The target is a universal stress protein from Dermatophilaceae. Its binding site combines a helix face, the exposed edge of a neighboring β-strand, and the loop between them.

Target sequence: MTTTHRPHPAAKRPAVGDVVAGLVGDDTTSSVTRAAVREAMARGARVRFLQVLRDGMTPEERAACDEATFTAALRALREAPRLPVTFEVVDGEPAPTFVRRSEGASVLVVAQDQPAEDDGVARYCLSHAPCDVLTVHPESKAPARI

The starting design is an 88-residue minibinder: MTPREAKRLLERELRRLGKLSPRVEELIDRMEEEAGDGEFIFIAMMLIMRLEDDPEVRNADPEGIEEAIREADEQFEFRDERPGARRR

Co-folded model of the target and the binder:
């Protein structure tokens, strides 16, 4: 269960881990970036946009994914324009990369799996992530909990 | 979008608002040269958004615009671990 907003203490900060948004460059990106920004605002945390793209994309496909992700991130940041942001781009397998890169995070935000999907990214993250996982449905469903 | 297209959009918006000075142009050119393509495009798009949405940026004089550029670059940390990409 994810906690509500936690105000930042003075100069010596408790461990408020980043909110990690796990992004794969598809049509779920808008929902995941929006949810991650809202979680970071609620927690007083920094957001890390972590885009992981599989090998085998052409340069044109990668550029299109990058541009769509930048657009979604900028739209999400309109309501939090001073939010500290890290943007990370990595080639690899999304699910294991999200798990590895979520060490120390407050929450890992990923898209909900499709119902018929056997080896979904969200299921993998729920089973392996070292932090809480928030799953996001593309059409505004409430996030799932662990 | 390319870095050149992003720069053109940013400078057009700055010129339209009377905020484009030779020093601002030099800062943008340097940022384009030093940043990776994706990083530059992202910062440029964000500065355009701030010119629209943030009264402190929208109302700044040219020296305030120089600071806004520097602050945007400092707010974002970009890590591109793909082959051939670099920042710093």
């Amino acid at each position: 269960m994810t906690t509500t907003h936690r105000p930042h203490p003075a100069a010596k900060r408790p461990a408020v881990g980043d909110v990690v948004a796990g992004l794969v460059g598809d049509d779920t990106t808008s929902s995941v970036t929006r949810a991650a920004v809202r979680e970071a605002m609620a927690r007083g945390a920094r957001v890390r946009f972590l885009q992981v793209l599989r090998d085998g994309m052409t340069p044109e496909e990668r550029a299109a994914c990058d541009e769509a992700t930048f657009t979604a991130a900028l739209r999400a940041l309109r309501e939090a324009p001073r939010l500290p942001v890290t943007f990370e781009v990595v080639d690899g397998e999304p699910a294991p990369t999200f798990v590895r890169r979520s060490e120390g995070a407050s929450v890992l935000v990923v898209a909900q799996d499709q119902p018929a999907e056997d080896d979904g990214v969200a299921r993998y993250c729920l089973s392996h992530a070292p932090c809480d996982v928030l799953t996001v449905h593309p059409e505004s469903k409430a996030p799932a909990r662990i | 979008m390319t870095p050149r297209e992003a720069k053109r959009l940013l400078e057009r918006e700055l010129r339209r608002l009377g905020k484009l000075s030779p020093r601002v142009e030099e800062l943008i050119d340097r940022m384009e040269e030093e940043a990776g393509d994706g990083e530059f495009i992202f910062i440029a798009m964000m500065l355009i958004m701030r010119l629209e949405d943030d009264p402190e940026v929208r109302n700044a004089d040219p020296e305030g615009i120089e600071e806004a550029i520097r602050e945007a670059d400092e707010q974002f940390e970009f890590r591109d671990e793909r082959p051939g990409a670099r920042r710093r």

All structures and binding outcomes described here are computed, not measured.

At the start, binder helix 3 lays I41, F42, M45, M46 and M49 across target F70, L74 and R78. Binder residues 77–81 pair with the backbone of target V85, F87 and V89, while binder E81 and R82 form salt bridges with target R101 and D66, respectively. Each variant is compared with the parent sequence, the best design so far, and its substitutions carry forward only if it does better.

## Variant 1: E77A

E77A is predicted to diminish binding. This binder strand position still touches target T86 and pairs with F87, but loses its backbone hydrogen bond to V85. Alanine's low preference for strands may loosen the pairing. A new salt bridge between binder E56 and target R82 does not make up the difference.

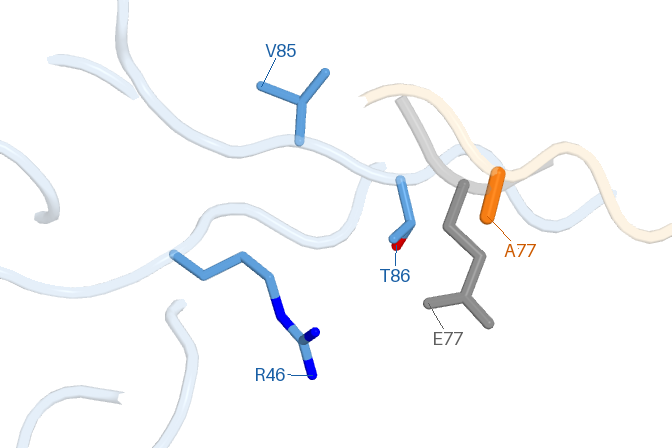
E77A beside target R46, V85 and T86, with the old side chain in gray, the new one in orange and target residues in blue. The close-ups each come from a single predicted structure, whose polar contacts are dashed; the text follows the consensus of the predictions, so the two can differ.

## Variant 2: Q75V

With Q75V, predicted binding is weaker. The glutamine, in binder helix 5, hydrogen-bonds to the backbone of target P81 and L83 and rests against target R82. Valine only grazes target P84 and V85. Its short, nonpolar side chain cannot supply those hydrogen bonds, which probably weakens the hold on the target loop.

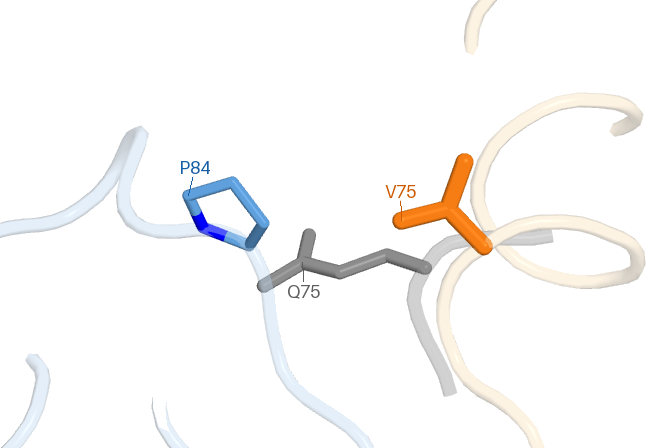
Q75V near target P84, with the old binder superimposed on the new pose.

## Variant 3: M49D, R82E

Together, M49D and R82E are predicted to destabilize the complex severely, and the binder cannot be placed reliably. In the parent sequence, M49 lies against target L74 and R78, while binder R82 pairs with target D66 and touches V89 and D91. Lost nonpolar packing and repulsion between glutamate and the two target aspartates are both plausible causes.

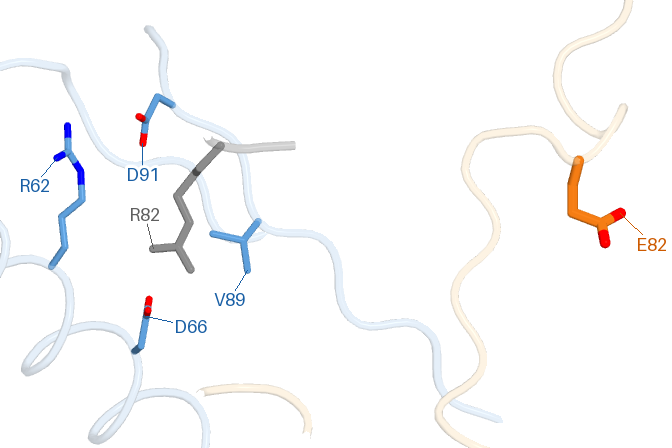
R82E near target R62, D66, V89 and D91, with the variant overlaid on the earlier pose.

## Variant 4: F78I, R82Y

The variant carrying F78I and R82Y is predicted to bind more weakly. Binder F78 reaches from its strand to target F70, F87 and V89, whereas isoleucine merely brushes the last two. Tyrosine at binder position 82 loses the salt bridge to target D66 and finds no lasting contact. The binder shifts, and either substitution could be responsible.

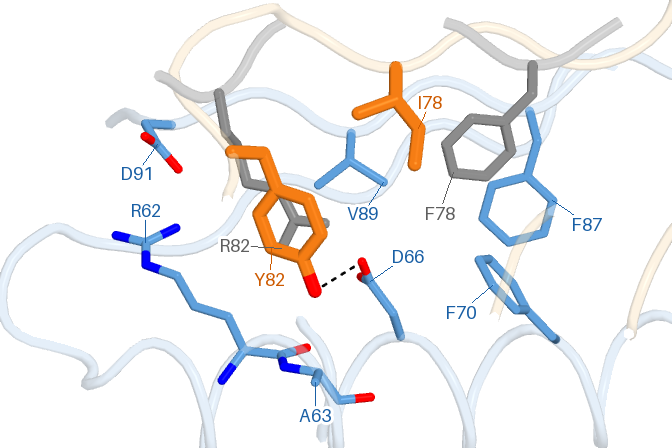
R82Y and F78I among target R62, A63, D66, F70, F87, V89 and D91.

## Variant 5: F78V, D80Q

The modelled interface deteriorates with F78V and D80Q. Both original strand residues touch target V89, and F78 also meets target F70 and F87; neither replacement keeps a consistent contact. The binder moves and loses its backbone bond to target V85. Valine may be too short to replace the ring, although its effect is not isolated.

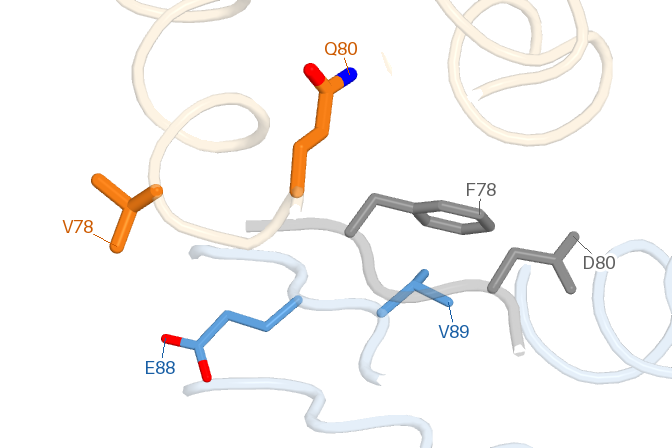
F78V and D80Q near target E88 and V89, with the old binder superimposed on the new pose.

## Variant 6: D53E, R79M, E81R

Combining D53E, R79M and E81R is predicted to diminish binding. Binder E53 forms a salt bridge with target R78, which aspartate hardly reaches. Binder positions 79 and 81 keep their backbone bonds but lose salt bridges to target E88 and R101, respectively. These losses may outweigh the gain, especially as binder R81 now shares the charge of target R101.

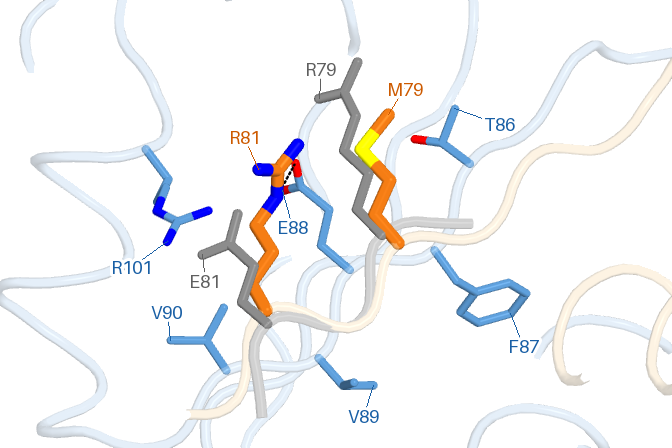
R79M and E81R along target T86, F87, E88, V89, V90 and R101.

## Variant 7: M49Y, E77R, R82L

Predicted binding is much weaker with M49Y, E77R and R82L. No dependable bound arrangement emerges, so the new contacts are unknown. Leucine cannot replace the salt bridge to target D66, tyrosine may fit poorly against target L74 and R78, and E77R reverses a charge on the pairing strand. Their effects cannot be separated.

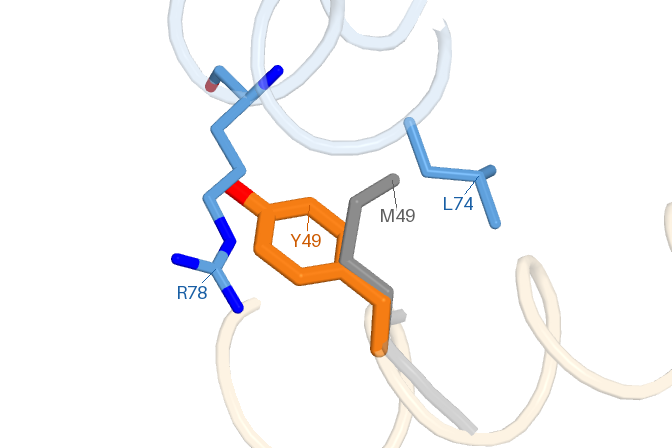
M49Y beside target L74 and R78, with the variant overlaid on the earlier pose.

## Variant 8: F76R

F76R is predicted to destabilize the complex greatly. The phenylalanine, in the loop just before the binder strand, covers target L77 and V85. With arginine, the binder's placement becomes uncertain, probably because this nonpolar patch offers nothing to compensate a buried charge.

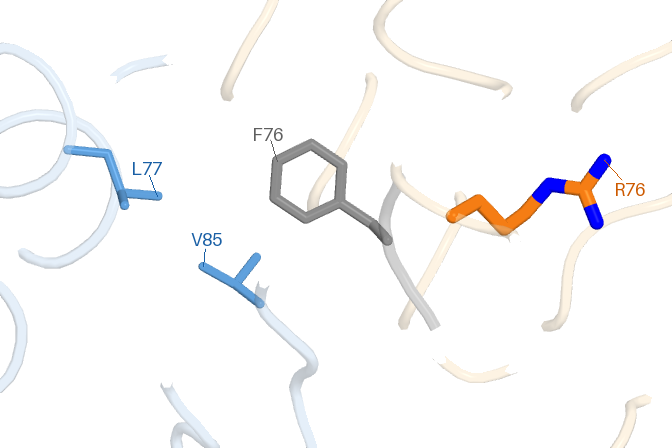
F76R with target L77 and V85.

## Variant 9: D53F

D53F is predicted to boost binding substantially and enters the parent sequence. At the end of binder helix 3, aspartate scarcely meets target R78, but phenylalanine packs against it. An aromatic ring suits arginine's long aliphatic stem and flat charged tip, which may explain the gain.

Nearby contacts also rearrange. Binder M49 reaches target P81, and binder D54 settles against target P81 and R82, while binder Q75 releases that loop.

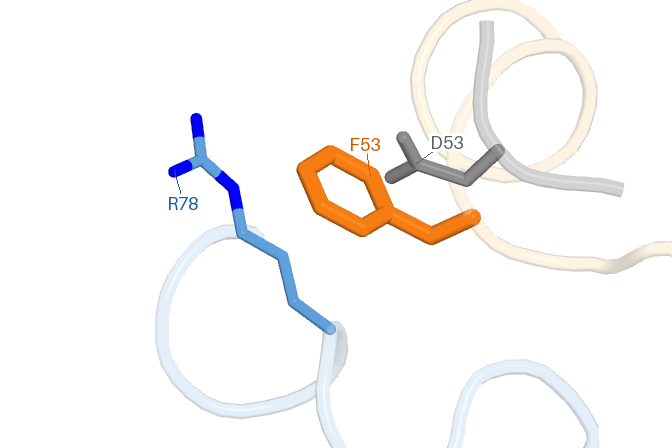
D53F next to target R78.

## Variant 10: M45R, R79T

The modelled interface improves with M45R and R79T, and both carry forward. In helix 3, M45 touches target F70 and L74; arginine keeps the L74 contact and adds a salt bridge to target E67 and a hydrogen bond to T71.

On the binder strand, R79 now sits close to the like-charged target R101. Threonine gives up packing against target E88 but removes that likely repulsion and preserves the backbone bonds to F87 and V89. Either substitution could supply the benefit.

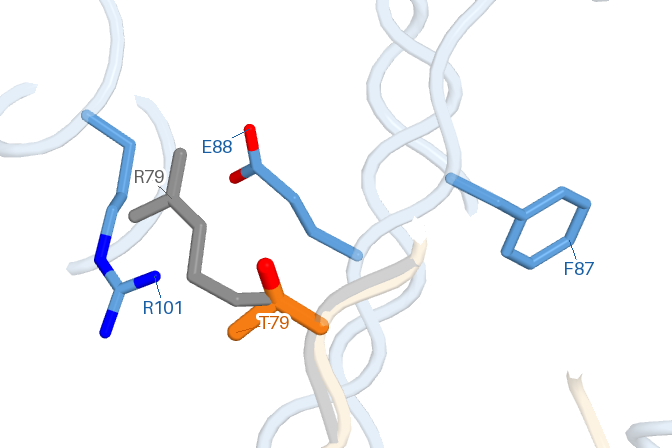
R79T beside target F87, E88 and R101.

## Variant 11: R45L

R45L leaves predicted binding essentially unchanged, so the parent sequence keeps arginine. Leucine loses the polar links to target E67 and T71 but still contacts L74. Those links may bring little net benefit, as often happens where water competes for them, or leucine's nonpolar packing may offset their loss.

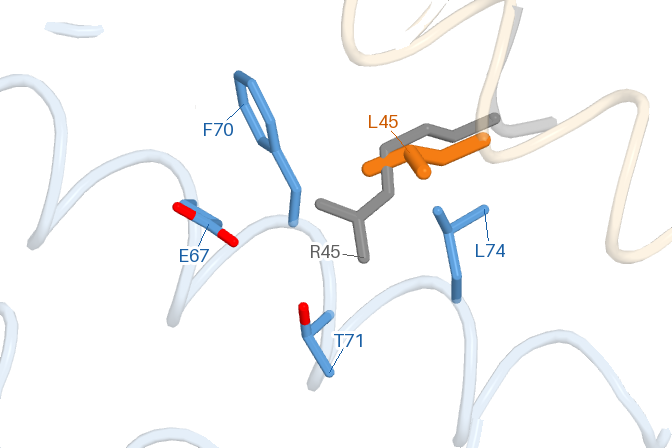
R45L facing target E67, F70, T71 and L74.

## Variant 12: F42A, R50H

With F42A and R50H, the binder is predicted to bind far more weakly. F42 in helix 3 nestles among target F70, L74 and F87. Alanine reaches only F70, and binder F78 loses its own contact with that ring. H50 retains arginine's hydrogen bond to the target P81 backbone and adds packing there, so the missing phenyl ring is the likelier cause, though it is not tested alone.

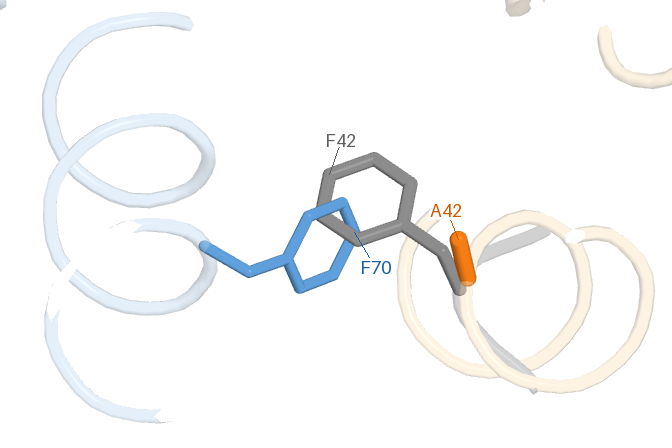
F42A near target F70, with the old binder superimposed on the new pose.

## Variant 13: R82K

R82K is predicted to diminish binding sharply. The binder's arginine forms a salt bridge with target D66 and lies along V89, V90 and D91, while lysine only skims D91. Binder F76 also loses contact with target V85. Positive charge alone appears insufficient here: the site seems to need arginine's reach and broad guanidinium group.

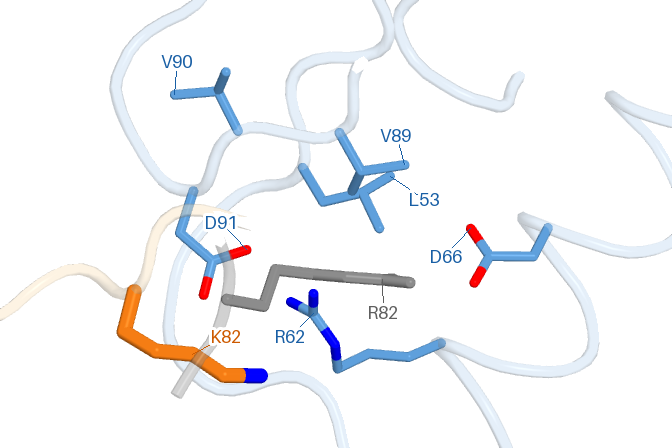
R82K among target L53, R62, D66, V89, V90 and D91.

## Variant 14: A35L, M49D

A35L with M49D is predicted to destabilize the complex. Binder loop position 35 has no persistent target contact before or after. D49 trades methionine's packing across target L77, R78 and P81 for a salt bridge to R78. Binder F53 and D54 lose their hold on the target loop, although Q75 regains its own. The charge pair seems a poor substitute for broad nonpolar contact.

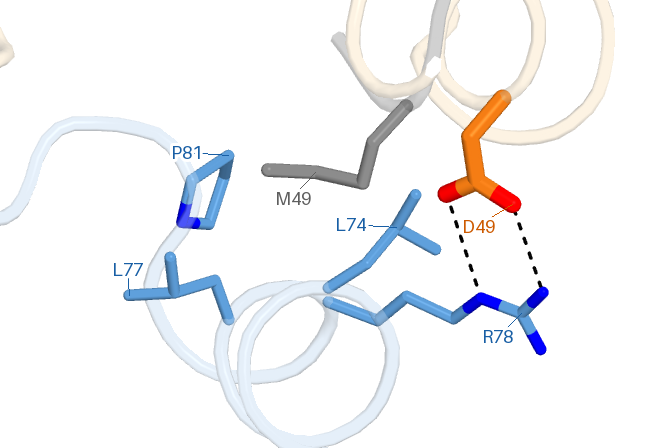
M49D beside target L74, L77, R78 and P81.

## Variant 15: E71Q, F78D, E81R

The modelled interface deteriorates markedly with E71Q, F78D and E81R. The binder shifts and all three positions disengage. Salt bridges from binder E71 to target R82 and from binder E81 to target R101 disappear, as does the packing of F78 against target F70, F87 and V89. Aspartate is probably costly in that hydrophobic cluster, but its share of the loss is unknown.

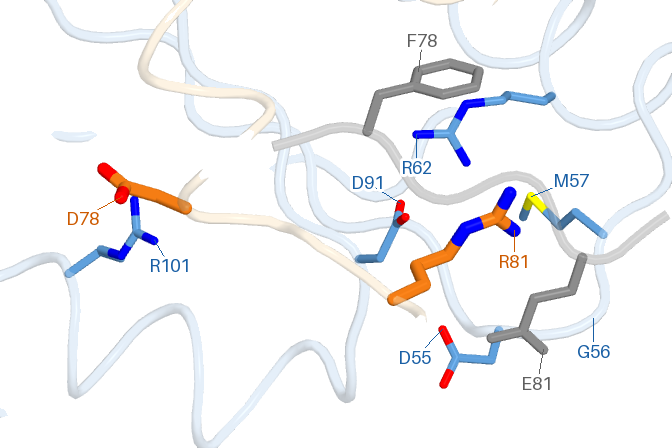
E81R and F78D with target D55, G56, M57, R62, D91 and R101, the old binder superimposed on the new pose.

## Variant 16: G38E, E71L

Predicted binding is weaker after G38E and E71L. G38 in binder helix 3 makes only glancing contact with target F70, and glutamate puts a negative charge near target D66. Leucine in helix 5 removes the salt bridge to target R82. Both the added repulsion and the lost attraction may contribute.

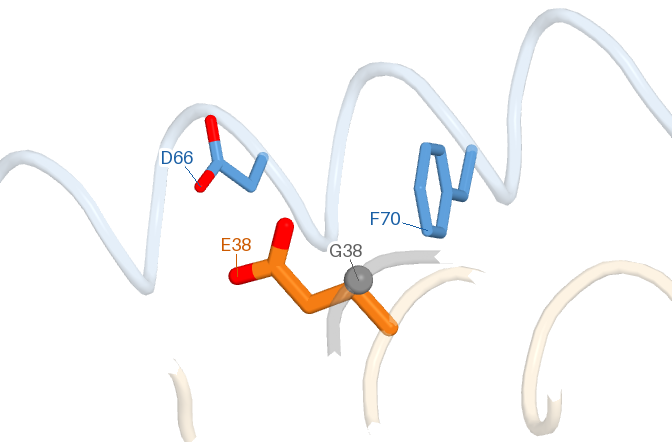
G38E near target D66 and F70.

## Variant 17: T79I

The T79I variant is predicted to bind about as tightly as the parent sequence, which retains threonine. Both residues keep the backbone bonds to target F87 and V89, and isoleucine adds contact with E88. Both are β-branched and favor strands, so supporting the pairing may matter more than extra side-chain contact.

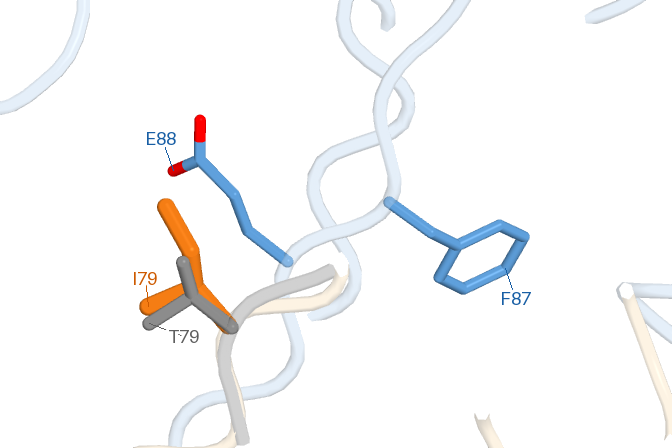
T79I alongside target F87 and E88.

## Variant 18: A35L, G38L, F76L

A35L, G38L and F76L together are predicted to stabilize the complex, and all three are kept. Binder L38 packs against target D66 and F70, where glycine offers almost nothing. L76 keeps phenylalanine's contact with target V85 but loses T86 and F87, and position 35 still has no stable target contact. Filling space at position 38 without adding charge is a plausible source of the gain, but no variant isolates it.

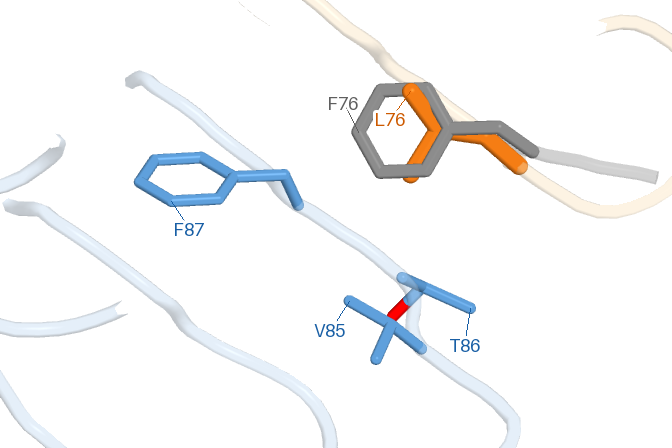
F76L beside target V85, T86 and F87.

## The final design

Variant 18 is the best overall, with much stronger predicted binding than the starting design and a confidently modelled interface. It carries A35L, G38L, M45R, D53F, F76L and R79T.

Final sequence: MTPREAKRLLERELRRLGKLSPRVEELIDRMEEELGDLEFIFIARMLIMRLEFDPEVRNADPEGIEEAIREADEQLEFTDERPGARRR

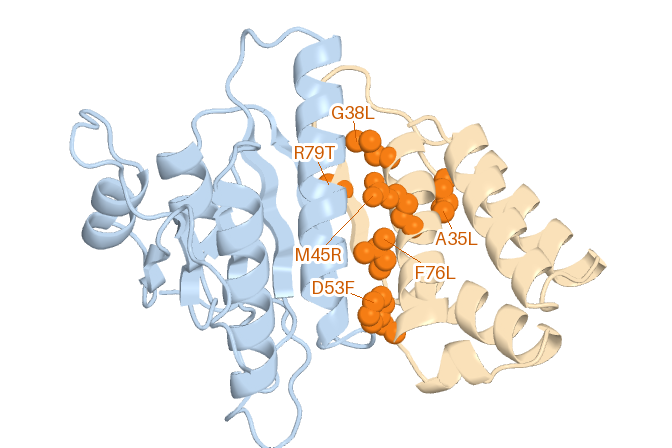
The final complex, with the target in pale blue, the binder in pale orange and side chains that differ from the start as orange spheres.

## What this target wants from a binder

The predictions favor a largely nonpolar helix face over target F70, L74, L77 and P81, supplied by binder L38, I41, F42, M46 and M49. An aromatic ring at binder position 53, against target R78, gives the clearest single gain. Position 45 accepts arginine or leucine, both touching target L74.

Along the target strand, they favor backbone pairing with F87 and V89, using glutamate over alanine at binder position 77 and threonine or isoleucine at 79. A hydrophobic residue at 76 and phenylalanine at 78 cover the adjoining nonpolar surface. Beyond the strand, binder E81 complements target R101, and binder position 82 strongly prefers arginine to lysine opposite target D66.

The predictions argue most directly against arginine at binder position 76 and against replacing binder R82. With less certainty, because the substitutions come in combinations, they also disfavor shrinking F42 or F78, placing acidic residues at 38, 49 or 78, and reversing the charge at 81.